A nanobody against the IrrE N-terminal-like domain-containing protein of Ligilactobacillus salivarius

The starting design was a nanobody of 117 residues, modelled with all three CDRs and part of its framework against an IrrE N-terminal-like domain-containing protein, possibly a single domain of it. Every structure and binding effect described here was inferred by computation, and none was measured. Residues are numbered sequentially along each chain, without an antibody scheme.

The target sequence: MRYTDWTREKVNKIIKNANSNNPYKLCDFLGIHVDYADLGKDVLGLRTVNFRIPTILLSTRNSDQENYVTLAHELGHHICKHDTNTEYLKRHNLTFKSYGVEYEANKVMIDILTYNTNIAEFHTQKDYINYYGIPDWAEKYIDWNQLRENADFNTFDSVLD

The starting nanobody: QVQLQESGGGLVQPGGSLRLSCAASGSISSSYFMGWYRQAPGKQREPVAISLSETSTLYAEPVKGRFTISRDNAQNKVYLQMNSLKPEDTAVYYCWLLNIEYDEESWGQGTQVTVSS

This is the structural model for those sequences.
């Protein structure tokens, strides 16, 4: 499924229904099993759909922050229904993709990680991504104009309640 | 491009054993997953055993305790020791390799395993 404004709306609805953008809580809400294995030196995470229960494996070599981001990336594959083969995230040599399943997964990952954040509280884009733990390689997937529009709209809408 | 060659399939009685072998050749990176899938008639191809690293493997639930995957990284080979075979294990078994550097899957042509009286 291609990434579109419809995809972003779907992600936002899932987060609202789960009452969290935390990838661990989203996996619980969606019935996705999270488990851990040594995936070798070059793989952060692995998603498989060939078992009875949808499963995301996180590498035992990861930091907590790497796990958080990796889980959001693999959730992107799940939400976009990329179910043809084993999907995985590499630790190194992460080049920007402008289309395809990895592009779509990374866009959803960004939607999850940036949900309900307020970019106006930060002096620089760099301060924003560091505060929310967004890795440098993922920065190019951020639509900064959309993020600013979301922040303005949420501020306006919260006045009545 | 990676080429995979399976061997070791055949006909065996219930309770018997077989050992499958797969050799990988061609442009193989230093980082890859390797393992076995199977496909029974009229069913979708499913994972059986995957070697994720030197210390981590995945087994499908129906084969846990009966099948053992092992890996020879020096020769880029993987083996599947199948013990206590059941008629349900009858399928074409495919060697599989995921080349991490090139983001490429490779599949063997398959070897038939038949478990029958």
């Amino acid at each position: 499924m291609r990434y579109t404004d419809w995809t972003r709306e779907k992600v936002n609805k899932i987060i609202k229904n789960a009452n969290s953008n935390n990838p661990y809580k989203l996996c619980d809400f969606l019935g996705i099993h999270v488990d851990y294995a040594d995936l070798g030196k070059d793989v952060l995470g692995l998603r498989t759909v060939n078992f009875r229960i949808p499963t995301i494996l996180l590498s035992t070599r990861n930091s907590d922050q790497e796990n958080y981001v990796t889980l959001a990336h693999e959730l992107g594959h799940h939400i976009c229904k990329h179910d043809t083969n084993t999907e995985y995230l590499k630790r190194h040599n992460l080049t920007f993709k402008s289309y395809g399943v990895e592009y779509e997964a990374n866009k959803v990952m960004i939607d999850i990680l940036t949900y309900n954040t307020n970019i106006a509280e930060f002096h620089t884009q760099k301060d924003y991504i560091n505060y929310y733990g967004i890795p440098d390689w993922a920065e190019k997937y951020i639509d900064w104009n959309q993020l600013r529009e979301n922040a303005d709209f949420n501020t306006f809408d919260s006045v009545l309640d | 491009q990676v080429q995979l060659q399976e061997s070791g399939g055949g006909l065996v009685q219930p309770g018997g054993s077989l050992r499958l072998s797969c050799a990988a050749s061609g442009s193989i990176s230093s980082s890859y997953f390797m393992g076995w899938y199977r496909q029974a008639p009229g069913k979708q191809r499913e994972p059986v055993a995957i070697s994720l690293s030197e210390t981590s493997t995945l087994y499908a639930e129906p084969v846990k305790g009966r099948f053992t995957i092992s890996r020879d990284n020096a020769q880029n080979k993987v083996y599947l020791q199948m013990n206590s075979l059941k008629p349900e294990d009858t399928a074409v078994y495919y060697c599989w390799l995921l080349n991490i550097e090139y983001d490429e899957e490779s599949w063997g042509q398959g070897t038939q395993v038949t478990v029958s009286s």

In CDR1, S31 hydrogen-bonded to target D42, and F33 lay against target V43 and L46. In CDR2, L52 rested on target L39, while S53, T55 and S56 all hydrogen-bonded to target D38. Binder L58 and framework P47 leaned on target F51. In CDR3, L98 and I100 packed against target Y88, and D103 formed a hydrogen bond with that tyrosine and a salt bridge with target K90. This design was the first reference, and each variant was compared with the best one so far.

The first variant carried S53T, and its predicted effect was strongly negative. The serine had hydrogen-bonded to the backbone of target D38. Threonine keeps the hydroxyl and adds a methyl, which may have been hard to fit in this setting, but no reliable pose emerged to show the cause.

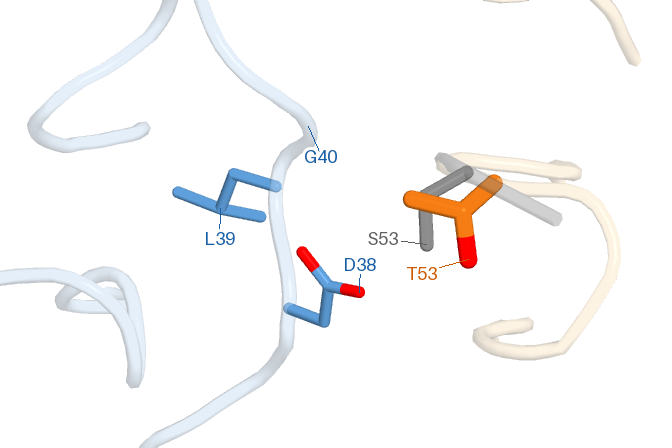
S53T laid onto the earlier pose beside target D38, L39 and G40, with the old side chain gray, the new one orange and target residues blue. These views use one predicted model apiece and draw its polar contacts as dashes; the text follows the consensus of the predictions, so the two can differ.

With F33Y, predicted binding was essentially unchanged. The ring stayed against target V43 and L46, and its new hydroxyl reached the backbone of target L39. Binder L52 lost its packing on that same leucine, so gain and loss may have cancelled. The swap was not kept.

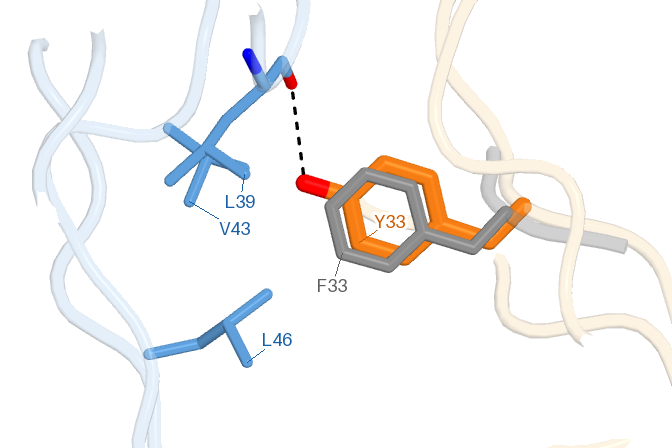
F33Y with target L39, V43 and L46.

E101D+D103P made predicted binding weaker. In CDR3, proline still touched target Y88 but could offer neither the hydrogen bond to it nor the salt bridge to target K90. The new D101 sat near target D42, pairing two negative charges, and binder S31 lost its hold on D42. Either swap could have been responsible.

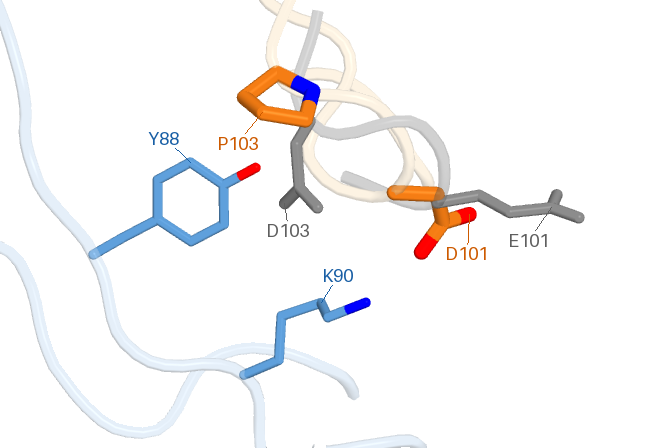
E101D+D103P with target Y88 and K90.

F33Y+S53T had a positive predicted effect and became the reference. Y33 again bonded to the backbone of target L39, while T53 only grazed target residues 38 to 40. Binder T55 lost its bond to target D38, and framework Y37 gained one to target N85. Neither swap had helped alone. Perhaps the tyrosine's anchor let CDR2 give up some of its grip on D38 and accommodate the threonine.

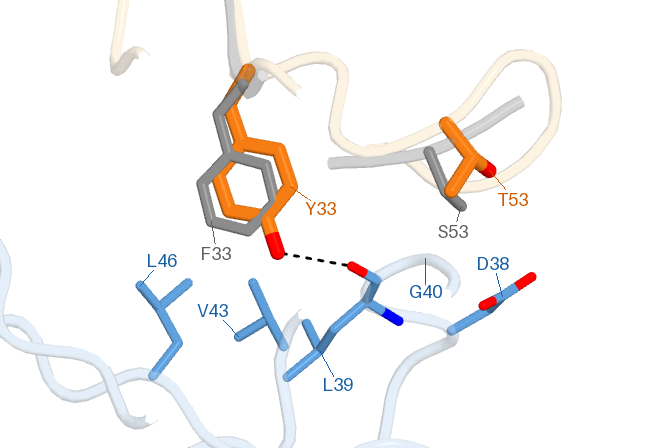
F33Y+S53T with target D38, L39, G40, V43 and L46.

For L52V+T53P, predicted binding was weaker. Valine packed on target L39, proline merely brushed target G40, and the binder shifted. T55 recovered its bond to target D38, but the bonds from S31 to target D42 and from Y37 to target N85 disappeared, and framework K43 came near the like-charged target R52. A shorter side chain beside a rigid proline may have reshaped CDR2.

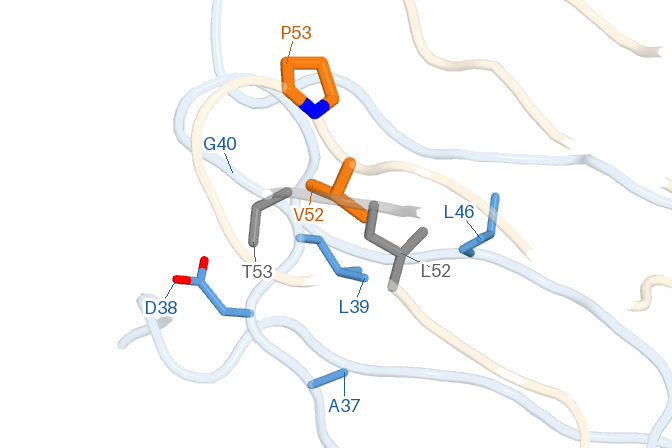
L52V+T53P with target A37, D38, L39, G40 and L46.

S30E+S56Y gave much weaker predicted binding. E30 in CDR1 made a new salt bridge to target K41, and Y56 in CDR2 packed against target A37 and L57. However, the serine's bond to the backbone of target D38 was gone, as was a bond from binder E105 to target N85. Those polar contacts may have been worth more than their replacements, though the two swaps cannot be separated.

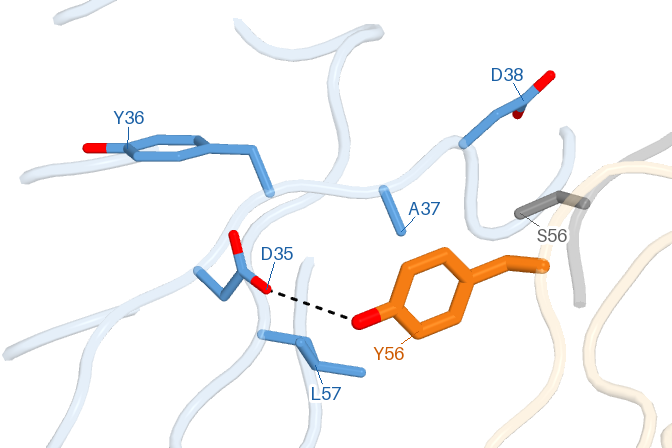
S56Y, from S30E+S56Y, with target residues 35 to 38 and L57.

The predicted effect of T53R+S56Y was also strongly negative. Both swaps put large side chains where small ones had faced target D38, and the complex could not be modelled with confidence. Crowding is a plausible explanation, even though arginine might seem a natural partner for an aspartate.

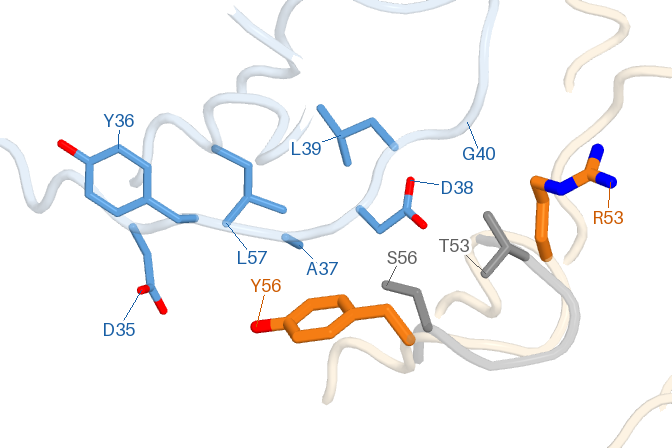
T53R+S56Y with target residues 35 to 40 and L57.

W96L+N99V, in CDR3, weakened predicted binding. The tryptophan had only skimmed target N85 and T86, and leucine made no lasting contact. Position 99 remained at the edge of target Y88. Binder Y37 and E105 both lost their hydrogen bonds to target N85, which suggests that the original residues helped to position their neighbours.

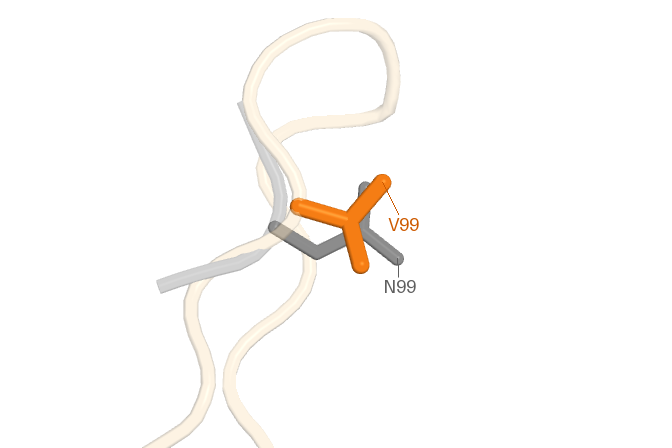
N99V, from W96L+N99V, with no target residue close enough to draw.

With L52F, predicted binding was stronger, and this variant became the reference. In the previous reference, the CDR2 leucine had made only glancing contact with the target. Phenylalanine packed against target A37, L39 and L57. Its larger, flat ring probably covered a hydrophobic patch that leucine could not span, and as the only swap it can take the credit.

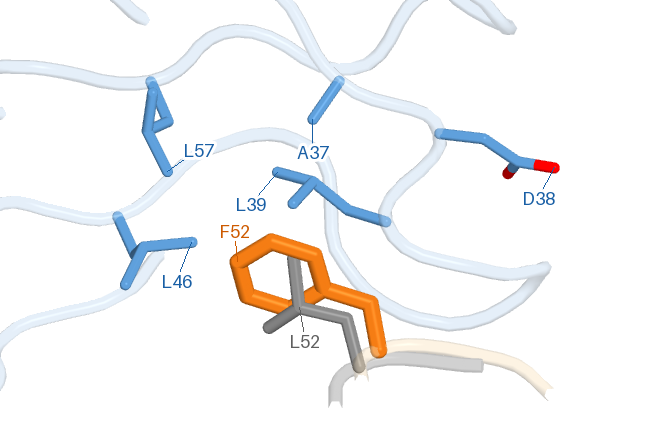
L52F with target A37, D38, L39, L46 and L57.

T55S+T57S had a neutral predicted effect and was not kept. Each swap removed a methyl from a CDR2 residue that had no stable contact with the target, either before or after.

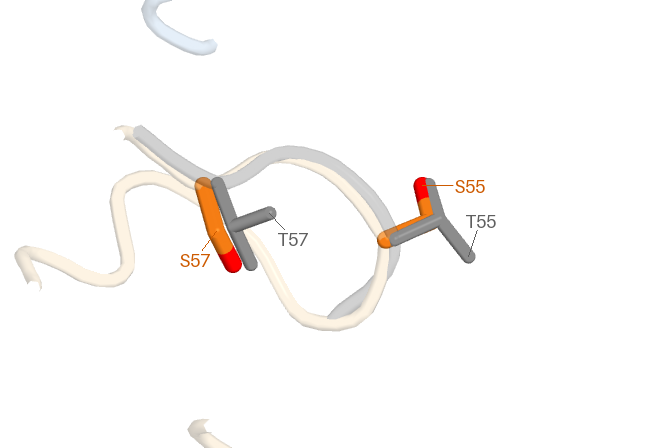
T55S+T57S, with no target residue close enough to draw.

For T53I+E105I, the predicted effect was negative. I53 packed against target D38 and G40, and I105 in CDR3 against target T86, where the old residues had made only light contact. The added packing was on largely polar surface, and covering such groups without giving them hydrogen-bond partners may have cost more than it returned.

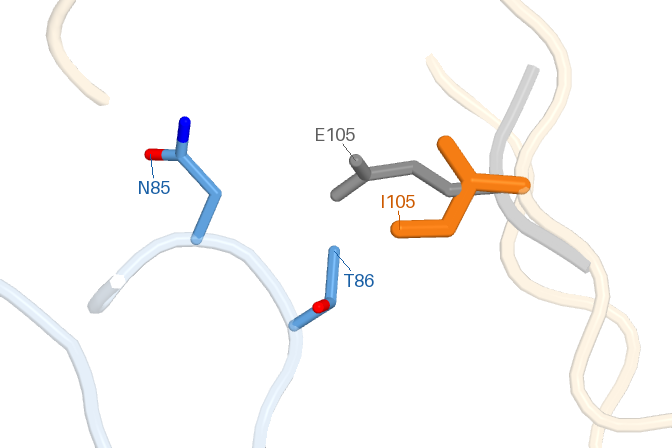
E105I, from T53I+E105I, with target N85 and T86.

T55S on its own gave weaker predicted binding. Neither side chain held a contact with the target, so the contacts do not explain this result or its difference from T55S+T57S.

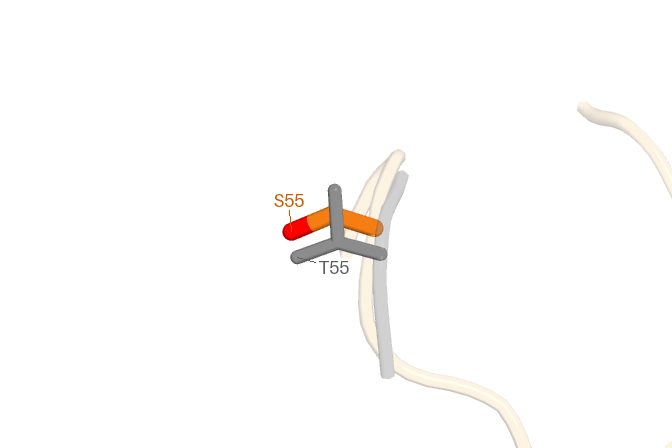
T55S, with no target residue close enough to draw.

Y33F made predicted binding much weaker. In the reference, the tyrosine packed on target L39 and V43 and bonded to the L39 backbone. Removing just its hydroxyl left no dependable pose. Phenylalanine had been workable beside S53 in the starting design, so the hydroxyl seems to have become necessary once T53 was present.

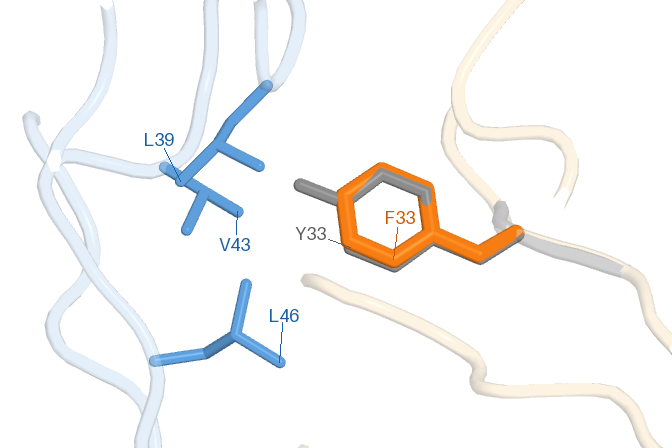
Y33F laid onto the earlier pose, with target L39, V43 and L46.

Y33K had a large negative predicted effect too, and again the binder could not be placed reliably. Lysine can donate a hydrogen bond, but a flexible, charged chain is probably a poor substitute for a ring lying against target L39 and V43.

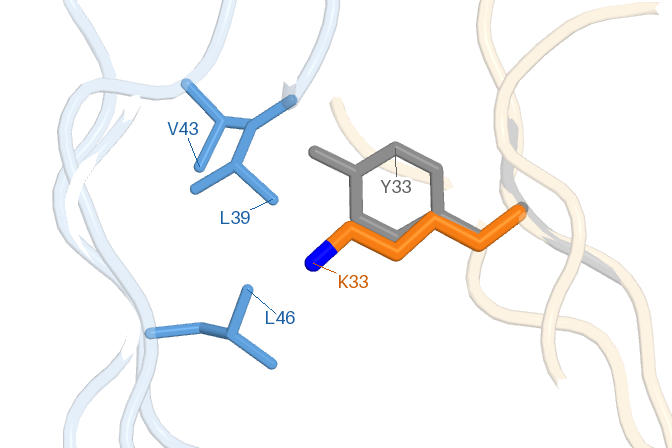
Y33K laid onto the earlier pose, with target L39, V43 and L46.

Predicted binding was far weaker for Y33F+E54S. E54 in CDR2 had held no contact with the target, and replacing it did not restore a credible pose. Y33F alone had behaved the same way, so the missing hydroxyl was the likely cause.

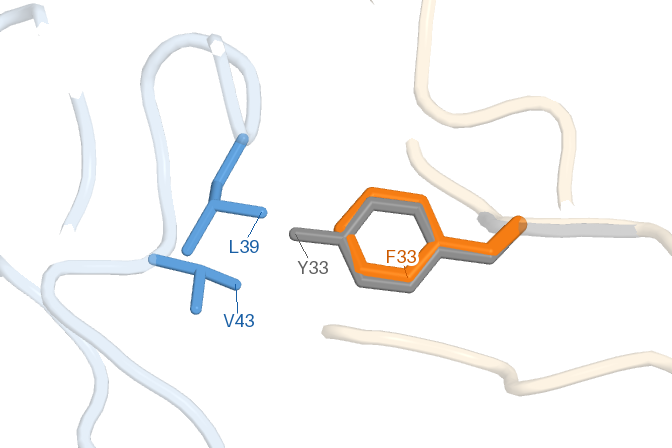
Y33F, from Y33F+E54S, laid onto the earlier pose with target L39 and V43.

The predicted effect of F52S was sharply negative. The small, polar serine kept none of the ring's packing on target A37, L39 and L57. The binder shifted, and Y33 lost its own packing on target L39, suggesting that the two rings supported each other. New CDR3 contacts, including a salt bridge from D103 to target K97, did not compensate.

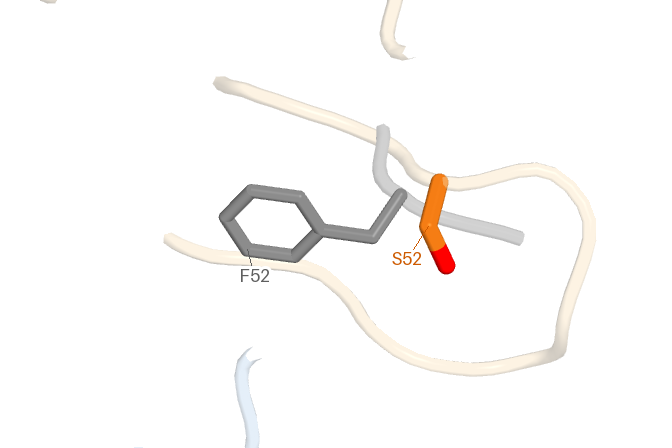
F52S with the old binder laid onto the new pose, and no target residue close enough to draw.

D103P by itself led to weaker predicted binding. The hydrogen bond to target Y88 and the salt bridge to target K90 both vanished, and the binder took a different pose in which the proline held no contact. Losing the carboxylate probably mattered, although proline may also have altered the shape of CDR3.

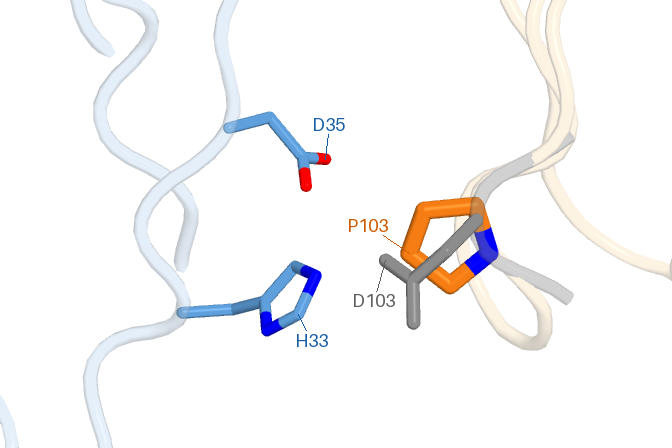
D103P with the old binder laid onto the new pose, near target H33 and D35.

T55S+N99D left predicted binding about where it was, and the reference stood. Position 55 remained out of contact, and D99 grazed target Y88 much as the asparagine had. Nothing in these contacts explains why the pair fared better than T55S alone.

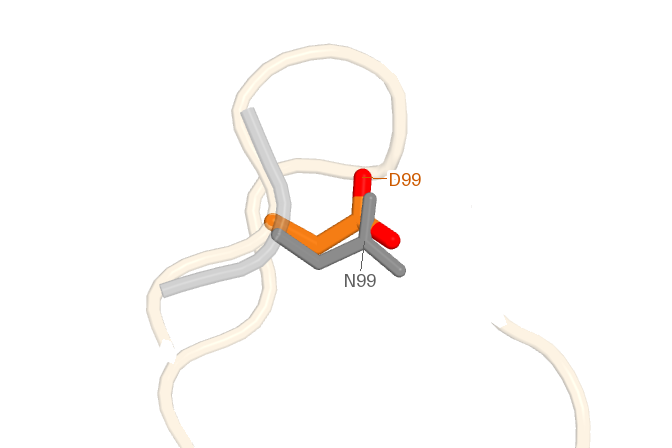
N99D, from T55S+N99D, with no target residue close enough to draw.

The best design overall was therefore the starting nanobody with F33Y+L52F+S53T. Its predicted binding was much stronger than that of the start, and its interface was modelled with confidence.

Its sequence: QVQLQESGGGLVQPGGSLRLSCAASGSISSSYYMGWYRQAPGKQREPVAISFTETSTLYAEPVKGRFTISRDNAQNKVYLQMNSLKPEDTAVYYCWLLNIEYDEESWGQGTQVTVSS

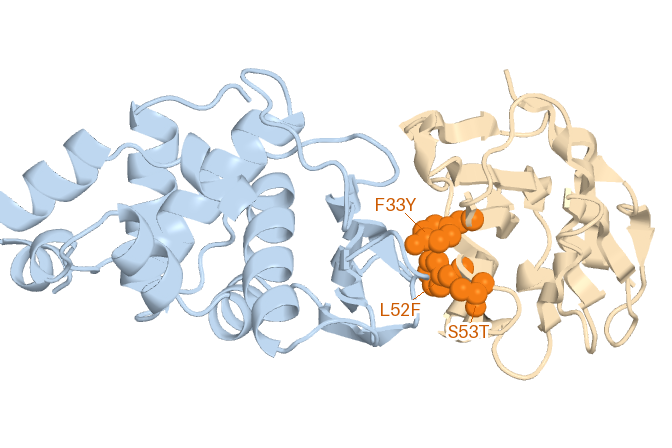
The whole final complex, with the target pale blue, the binder pale orange and the side chains that differ from the start as orange spheres.

Against this target, the predictions favored two aromatic residues meeting at target L39. Binder position 52 did best with phenylalanine, covering target A37, L39 and L57. Position 33 did best with tyrosine, which packed on target L39 and V43 and bonded to the L39 backbone. Threonine at 53 helped only together with that tyrosine.

Around this core, the predictions favored keeping a small serine at 56 for the backbone of target D38, and aspartate at 103 for target Y88 and K90. The final interface also relied on S31 bonding to target D42, on hydrophobic L98 and I100 against target Y88, and on framework P62 against target F51, though none of these binder residues was varied.

The predictions argued against serine at 52, lysine at 33, phenylalanine at 33 alongside T53, and proline at 103. Bulky or rigid residues at 53 and tyrosine at 56 also looked unfavorable, although they were only tried with other swaps. Extra packing or a new salt bridge was no guarantee of stronger predicted binding, especially when existing hydrogen bonds were lost in the exchange.